The target here is the SipL SPOCS domain-containing protein from Erysipelotrichales, and the sequence shown may be a single domain of it. The binder is a minibinder of 78 residues. Every structure and every binding outcome below is a computer prediction, and none has been measured.

Target sequence: MLINQNELEKLCKYLYPKLFDYKDIVLNNLEIKIDNYIHIKANLNYYNIDTKLKAIARIRVENEIIIDIKGVIKYGIINLDLNKVLKETVKDIPYLVINDESIIIDNEYIKDIKLKDEYVSIELK

Starting binder sequence: SRRRRELMRALEERQRELEREFERARERLEELEERLREGGGDEELEEEVREEKVISFYLLAMPFVNSAIQFIVFFLQQ

A model of the two together, with the target as the first chain:
């Protein structure tokens, strides 16, 4: 299965307002670039304060699916470490582990995931 | 598979919990802002409003990140 970066951007932009229908939150921009890594940049506005997200990730497939990710969320002068937010967000979820560097997801069916120029390739076992 | 369904159900329950926490923080912020408008320029209240905006933004980030994880799990487990 192939997913290009433009399809991923469109999907995220389509689903964002369905998940976060709050009048005080405006998504201004979302950019997703795919090379050997996934690069994510987002701009949004919350209570008229500019918010920026920058993240970079790569995906490894072993017995588990491992997403190595780091990023920062800037709200005005406040910087939040994305990994700290991840760890505090996801607790006690079966078959999912968040550590300081990675999201680790149980793998039943995936043989490989490859990040290529402008697309993601997913191979099933 | 059962493991995938358990994972997705747990993430969905976490999503609802996080959304409730964010909504409570928004309600507190709205109450503080109304008090500020009624009471005039109280500097202590203005600081309280700024602090609550930061807390509510932090609480907003969690359901957003959890939704992203749900997407990842859904597409990777198809």

The starting design meets the target with two helices. On helix 1, Arg3 forms salt bridges with target Asp106 and Glu108, Glu6 hydrogen-bonds to target Tyr95, and Leu7, Ala10 and Leu11 rest against target Ile93, Pro94 and Leu96. Arg14 hydrogen-bonds to the backbone of target Glu88 and Thr89, and Phe22 touches target Tyr46. Helix 2 is greasier. Phe57 sits among target Thr51, Ile73, Tyr75 and Leu80, Val65 and Ile69 lie against target Leu86, and Phe71 reaches target Leu15 and Leu19. Near the end of the chain, Phe75 meets target Leu11 and Leu76 meets target Ile65.

Each mutant is compared with the template, meaning the best design so far. A mutant predicted to beat the template replaces it.

## Tyr58→Glu + Leu76→Phe

Computed for Tyr58→Glu + Leu76→Phe, both on helix 2: tighter binding to the target. The double mutant becomes the template.

In the starting design, Tyr58 touches target Leu80 and Glu88, while Leu76 touches only target Ile65. After the change, Glu58 keeps Leu80 and gains a salt bridge with target Lys84. Phe76 now reaches target Ile65, Ile105, Ile110 and Ile113. A larger, aromatic side chain probably covers more of this greasy patch, though the two mutations come together and neither can be given the credit alone.

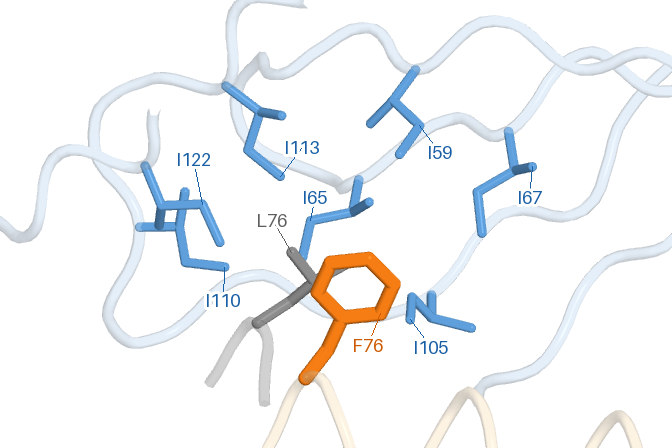
Close-up of Leu76→Phe near target Ile65, Ile105, Ile110 and Ile113, with the old side chain gray, the new one orange and the target's residues blue. Throughout, dashed lines are the polar contacts of just the one model drawn; the text follows the consensus of the predictions, so the two can differ.

## Gln70→Asn

Per the model, Gln70→Asn, on helix 2, probably lowers affinity for the target, and by a large margin. The template stays as it was.

The contacts at this position do not explain the drop. Gln70 lies against target Phe20 and hydrogen-bonds to target Tyr22, and Asn70 is modelled doing both. The visible losses are elsewhere: Glu58 no longer touches target Leu80 or Lys84. Asn carries the same amide on a shorter side chain, so the length of Gln may matter here, but that is only an inference.

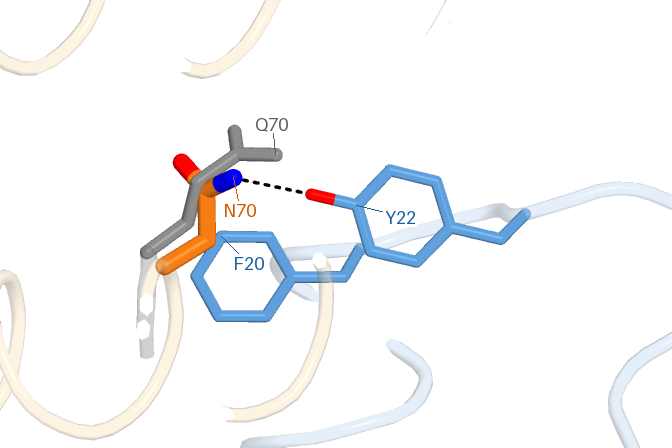
Close-up of Gln70→Asn, with target Phe20 and Tyr22.

## Leu11→Val

The predicted effect of Leu11→Val, on helix 1, is strongly unfavorable for binding. The template is kept.

In the template, Leu11 rests on target Ile93. For Val11 the model does not settle on a reliable placement, so no new contacts can be read. Val is greasy like Leu but smaller, and it may fill the space beside Ile93 less well.

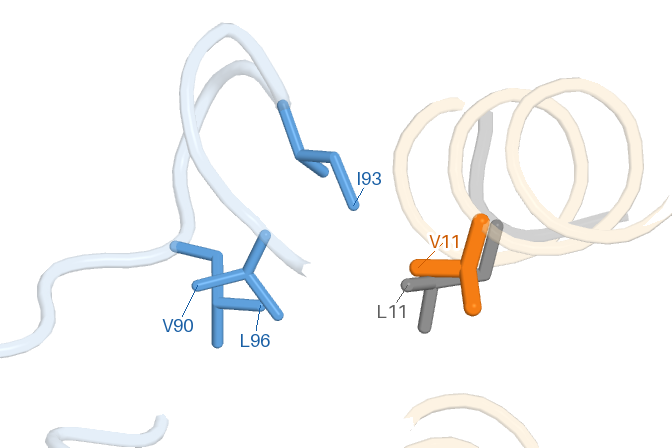
Close-up of Leu11→Val, with target Val90, Ile93 and Leu96.

## Leu11→Met

Predicted binding of this binder to the target, given Leu11→Met at the same helix 1 position, drops. The loss is plain but smaller than with Val, and the template does not change.

Met11 trades the contact with target Ile93 for one with target Leu96, and Phe57 on helix 2 loses target Leu80. Met is close to Leu in size and is also greasy, so bulk alone cannot account for both results at this position. The particular shape of Leu seems to suit the site best among the three residues seen there.

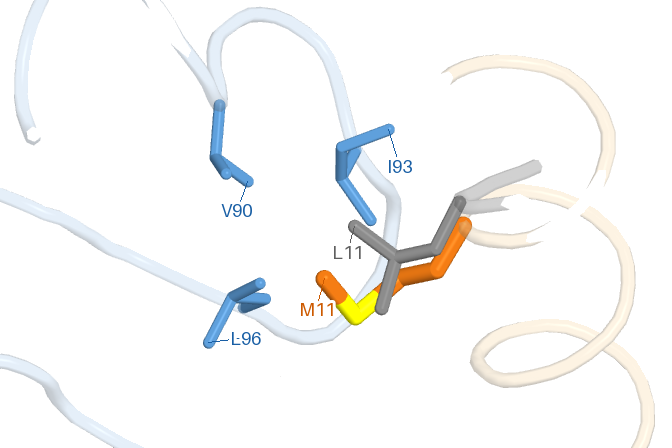
Close-up of Leu11→Met, with target Val90, Ile93 and Leu96.

## Glu58→Asp + Asn66→Phe

Modeling suggests that, upon Glu58→Asp + Asn66→Phe, both on helix 2, the binder loses a great deal of affinity for the target. The template stands.

Before the change, Glu58 touches target Leu80 and pairs with target Lys84, and Asn66 touches target Thr89. Neither replacement is placed with confidence. Asp keeps the negative charge on a shorter side chain, while Phe swaps a polar group for a bulky aromatic one. Either could be responsible, and this mutant cannot separate them.

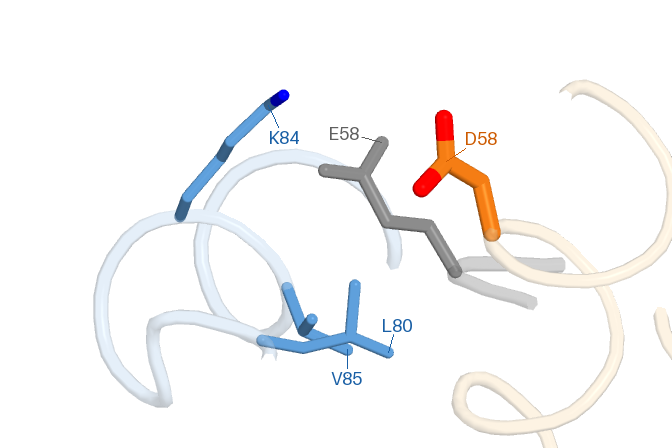
Close-up of Glu58→Asp, with target Leu80, Lys84 and Val85.

## Glu23→Trp + Gln77→Phe

Predicted binding to the target after Glu23→Trp (helix 1) + Gln77→Phe (helix 2): reduced, tentatively. The template is unchanged.

The new side chains do find partners. Glu23 hardly meets target Tyr47, whereas Trp23 lies against it, and Gln77 hardly meets target Tyr109, whereas Phe77 touches target Ile105. Meanwhile Phe22 loses target Tyr46, and both Phe57 and Glu58 lose target Leu80. Added aromatic contact at the edge may have cost contact nearer the middle. The lesson is that more contact at the mutated residue need not mean better predicted binding.

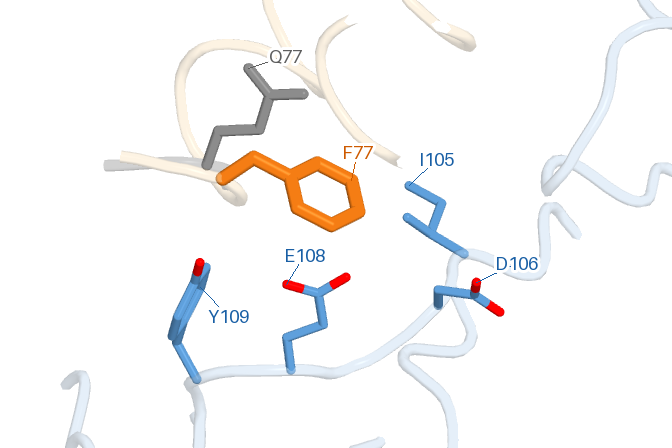
Close-up of Gln77→Phe, with target Ile105, Asp106, Glu108 and Tyr109.

## Glu19→Lys + Glu48→Ala + Gln77→Met

Computed for Glu19→Lys (helix 1) + Glu48→Ala + Gln77→Met (both helix 2): much weaker binding to the target. The template remains.

Residue 19 makes only slight contact with the target before and after, and residue 48 has no steady contact in either form. Met77 gains target Ile105, as Phe77 did. Elsewhere, Gln15 loses target Tyr22, Ser67 loses its hydrogen bond to target Tyr16, and Glu58 loses target Lys84. The contacts do not show which of the three mutations does the damage.

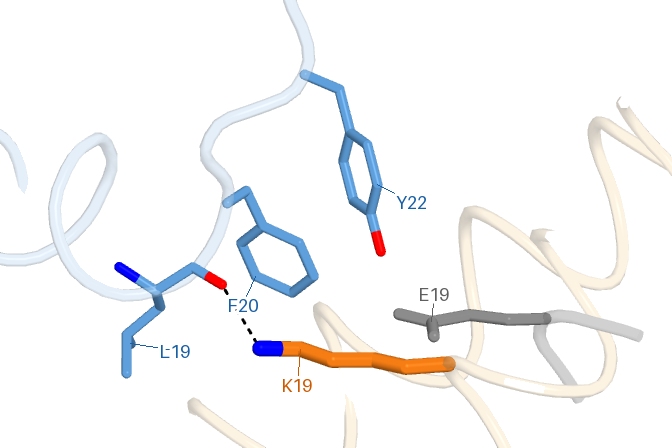
Close-up of Glu19→Lys, with target Leu19, Phe20 and Tyr22.

## Gln15→Leu

Per the model, Gln15→Leu, on helix 1, probably lowers affinity for the target, again by a lot. The template carries on unaltered.

Gln15 lies against target Tyr22 in the template, while Leu15 has no dependable placement. The two side chains are similar in size but differ in polarity, so the loss of a polar group beside Tyr22 is the likelier reason.

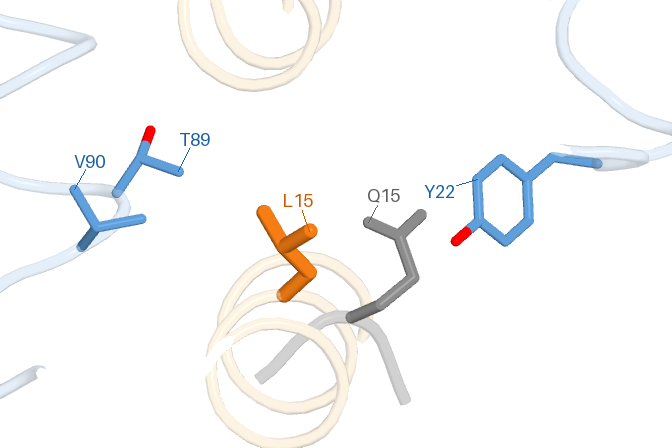
Close-up of Gln15→Leu, laid onto the earlier design's pose, with target Tyr22, Thr89 and Val90.

## Phe76→His

The predicted effect of Phe76→His, on helix 2, is strongly unfavorable for binding. The template keeps Phe76.

Phe76 sits among target Ile65, Ile105, Ile110 and Ile113, four greasy residues. His76 is not confidently placed. His is also a ring, but a more polar one, and it probably pays a price for being buried among isoleucines.

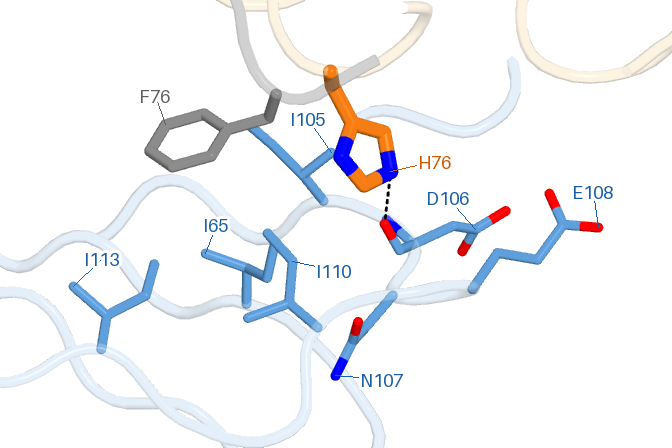
Close-up of Phe76→His, with target Ile65, Ile105, Ile110 and Ile113 among the residues drawn.

## Ser1→Asp + Leu7→Met + Leu18→Phe

Predicted binding of this binder to the target, given Ser1→Asp (the leading loop) + Leu7→Met + Leu18→Phe (both helix 1), drops. The template holds its place.

Ser1 hydrogen-bonds to target Glu108, and Asp1 hardly touches it. Met7 keeps Leu7's contact with target Leu96, and Phe18 gains target Thr89. Asp1 and target Glu108 are both negatively charged, so repulsion may contribute, but with three mutations at once the blame stays shared.

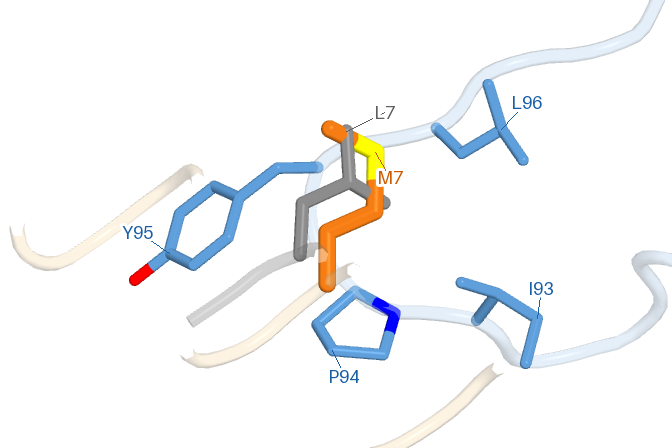
Close-up of Leu7→Met, with target Ile93, Pro94, Tyr95 and Leu96.

## Arg4→Glu + Phe22→Val + Gln70→Trp

Modeling suggests that, upon Arg4→Glu + Phe22→Val (both helix 1) + Gln70→Trp (helix 2), the binder loses much of its affinity for the target. The template is retained.

In the template, Arg4 hydrogen-bonds to the backbone of target Asp106, Phe22 lies against target Tyr46 and Tyr47, and Gln70 meets target Phe20 and Tyr22. None of the three replacements is placed reliably. Glu4 would put a negative charge near the negative Asp106, which is a plausible problem, though not an isolated one.

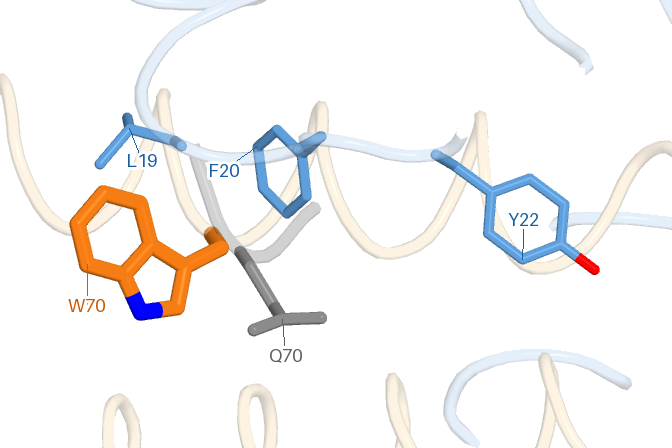
Close-up of Gln70→Trp, with target Leu19, Phe20 and Tyr22.

## Leu60→Ala + Pro63→Val + Ser67→Pro

Predicted binding to the target after Leu60→Ala + Pro63→Val + Ser67→Pro, all on helix 2: improved, tentatively. This triple mutant is the new template.

Leu60 hardly touches target Tyr46 and Tyr75, while the smaller Ala60 lies against Tyr46. Val63 touches target Phe20 and Ile25, where Pro63 made little contact. Pro67 gives up Ser67's hydrogen bond to target Tyr16 but still touches Tyr16 and gains Phe20. The salt bridge between Glu58 and target Lys84 also disappears, so it seems dispensable in this setting. Better greasy contact may explain the gain, but the three mutations cannot be ranked against each other.

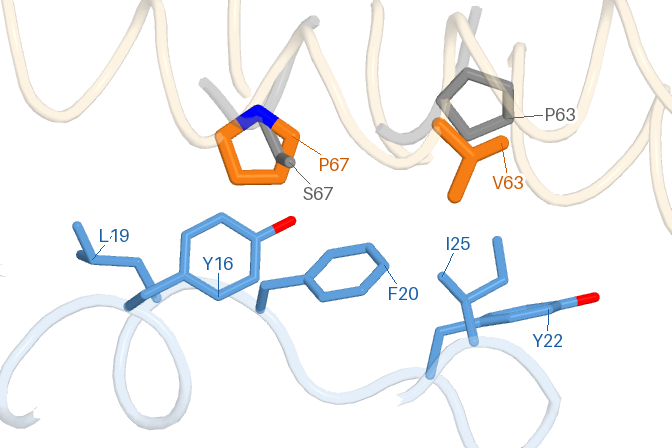
Close-up of Ser67→Pro and Pro63→Val, with target Tyr16, Leu19, Phe20, Tyr22 and Ile25.

## Ala60→Arg + Phe64→Lys

Computed for Ala60→Arg + Phe64→Lys, both on helix 2: much weaker binding to the target. The template keeps Ala60 and Phe64.

Ala60 touches target Tyr46. Phe64 lies against target Tyr16 and Leu44, and its backbone hydrogen-bonds to Tyr16. Neither Arg60 nor Lys64 is confidently placed. Both mutations bring a long, positively charged side chain to a largely greasy surface, which probably suits it poorly, although their separate shares are unknown.

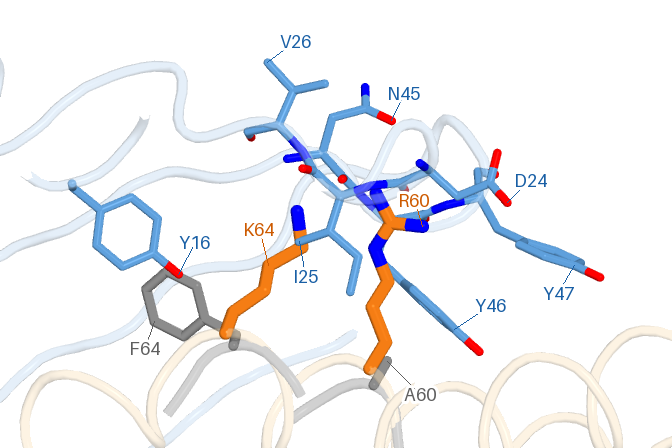
Close-up of Phe64→Lys and Ala60→Arg, laid onto the earlier design's pose, with target Tyr16, Ile25, Tyr46 and Tyr47 among the residues drawn.

## Ile69→Arg

Per the model, Ile69→Arg, on helix 2, probably lowers affinity for the target, and the effect is large. The template is untouched.

Ile69 rests on target Leu86, Thr89 and Val90. Arg69 has no trustworthy placement. Here a single mutation puts a charge in place of a greasy side chain, and the cost of burying that charge is the likely reason.

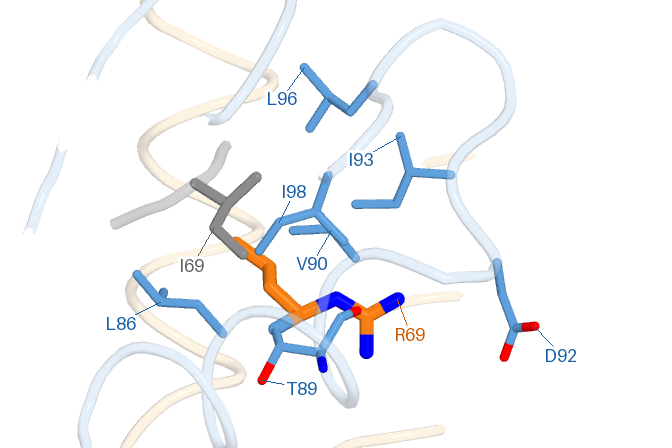
Close-up of Ile69→Arg, with target Leu86, Thr89 and Val90 among the residues drawn.

## Phe64→Ile

The predicted effect of Phe64→Ile, on helix 2, is favorable for binding. This mutant becomes the template.

Phe64 touches target Tyr16 and Leu44, with a backbone hydrogen bond to Tyr16. Ile64 gives up Tyr16, keeps Leu44 and adds target Tyr46 and Thr51. Around it, Phe22 and Phe57 both gain target Ile49, and Ala61 gains target Ile73. A smaller greasy side chain probably fits this spot better and lets its neighbors make closer contact.

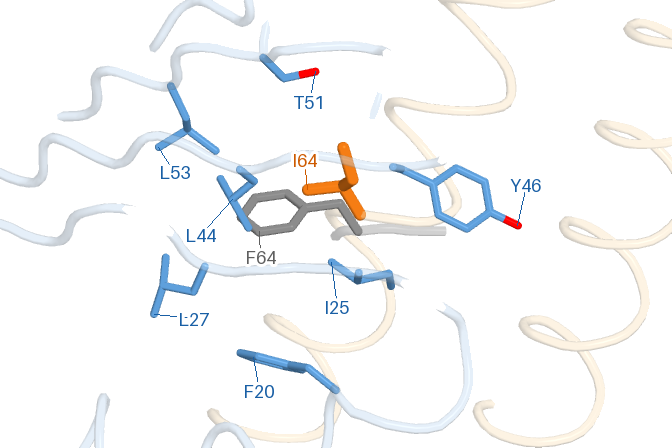
Close-up of Phe64→Ile, with target Leu44, Tyr46 and Thr51 among the residues drawn.

## Arg3→Lys + Ile72→Leu

Predicted binding of this binder to the target, given Arg3→Lys (helix 1) + Ile72→Leu (helix 2), stays level. The template is not replaced.

Lys3 does what Arg3 did: it touches target Tyr95 and keeps the salt bridge with target Asp106. Leu72 settles against target Ile67, which Ile72 hardly met. Both swaps preserve the character of the side chain, positive for positive and greasy for greasy, which fits the flat result.

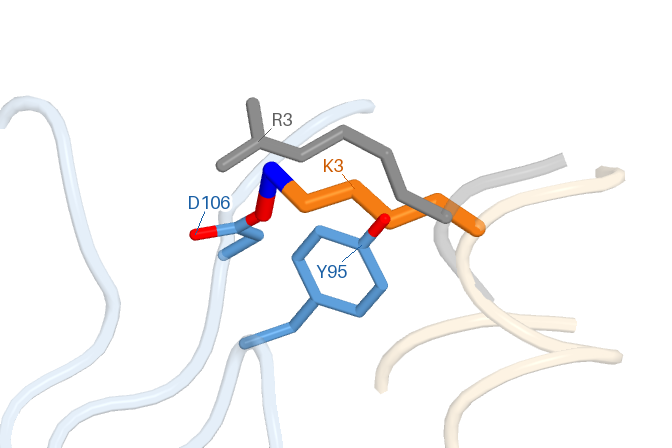
Close-up of Arg3→Lys, with target Tyr95 and Asp106.

## The final design

The best design overall is the template left by Phe64→Ile. It differs from the start by Tyr58→Glu, Leu60→Ala, Pro63→Val, Phe64→Ile, Ser67→Pro and Leu76→Phe, and it is predicted to bind far better than the starting design.

Final binder sequence: SRRRRELMRALEERQRELEREFERARERLEELEERLREGGGDEELEEEVREEKVISFELAAMVIVNPAIQFIVFFFQQ

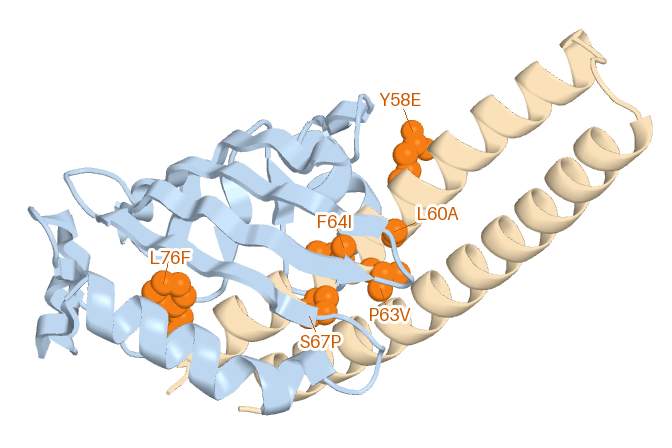
The whole final complex, with the target pale blue, the binder pale orange and the side chains that differ from the start shown as orange spheres.

## What this target wants from a binder

The predictions favor a greasy helix 2 set against the target's isoleucines, leucines and valines. Position 76 favors Phe: His alone is much worse, and the original Leu was replaced in a mutant that improved, though alongside Tyr58→Glu. Position 69 favors a greasy residue such as Ile and does not tolerate Arg. Position 64 favors Ile over Phe, and Lys there appears only in a poor double mutant. Ala60, Val63 and Pro67 are favored as a set. Phe57, Val65 and Phe71 also make greasy contacts, but no mutation tests them.

On helix 1, position 11 favors Leu over both Val and Met. Position 3 appears to need a positive charge facing target Asp106, with Arg and Lys looking interchangeable, although Lys was seen only together with Ile72→Leu.

Near target Tyr22, the predictions favor Gln at positions 15 and 70. Leu at 15 and Asn at 70 each cost a great deal on their own.

What to avoid is charge on the greasy face, shown most cleanly by Ile69→Arg. Negative charge near target Asp106 and Glu108 is also suspect, but it was seen only in combinations. Finally, new contacts at the rim, as at positions 23 and 77, are no guarantee of a better prediction.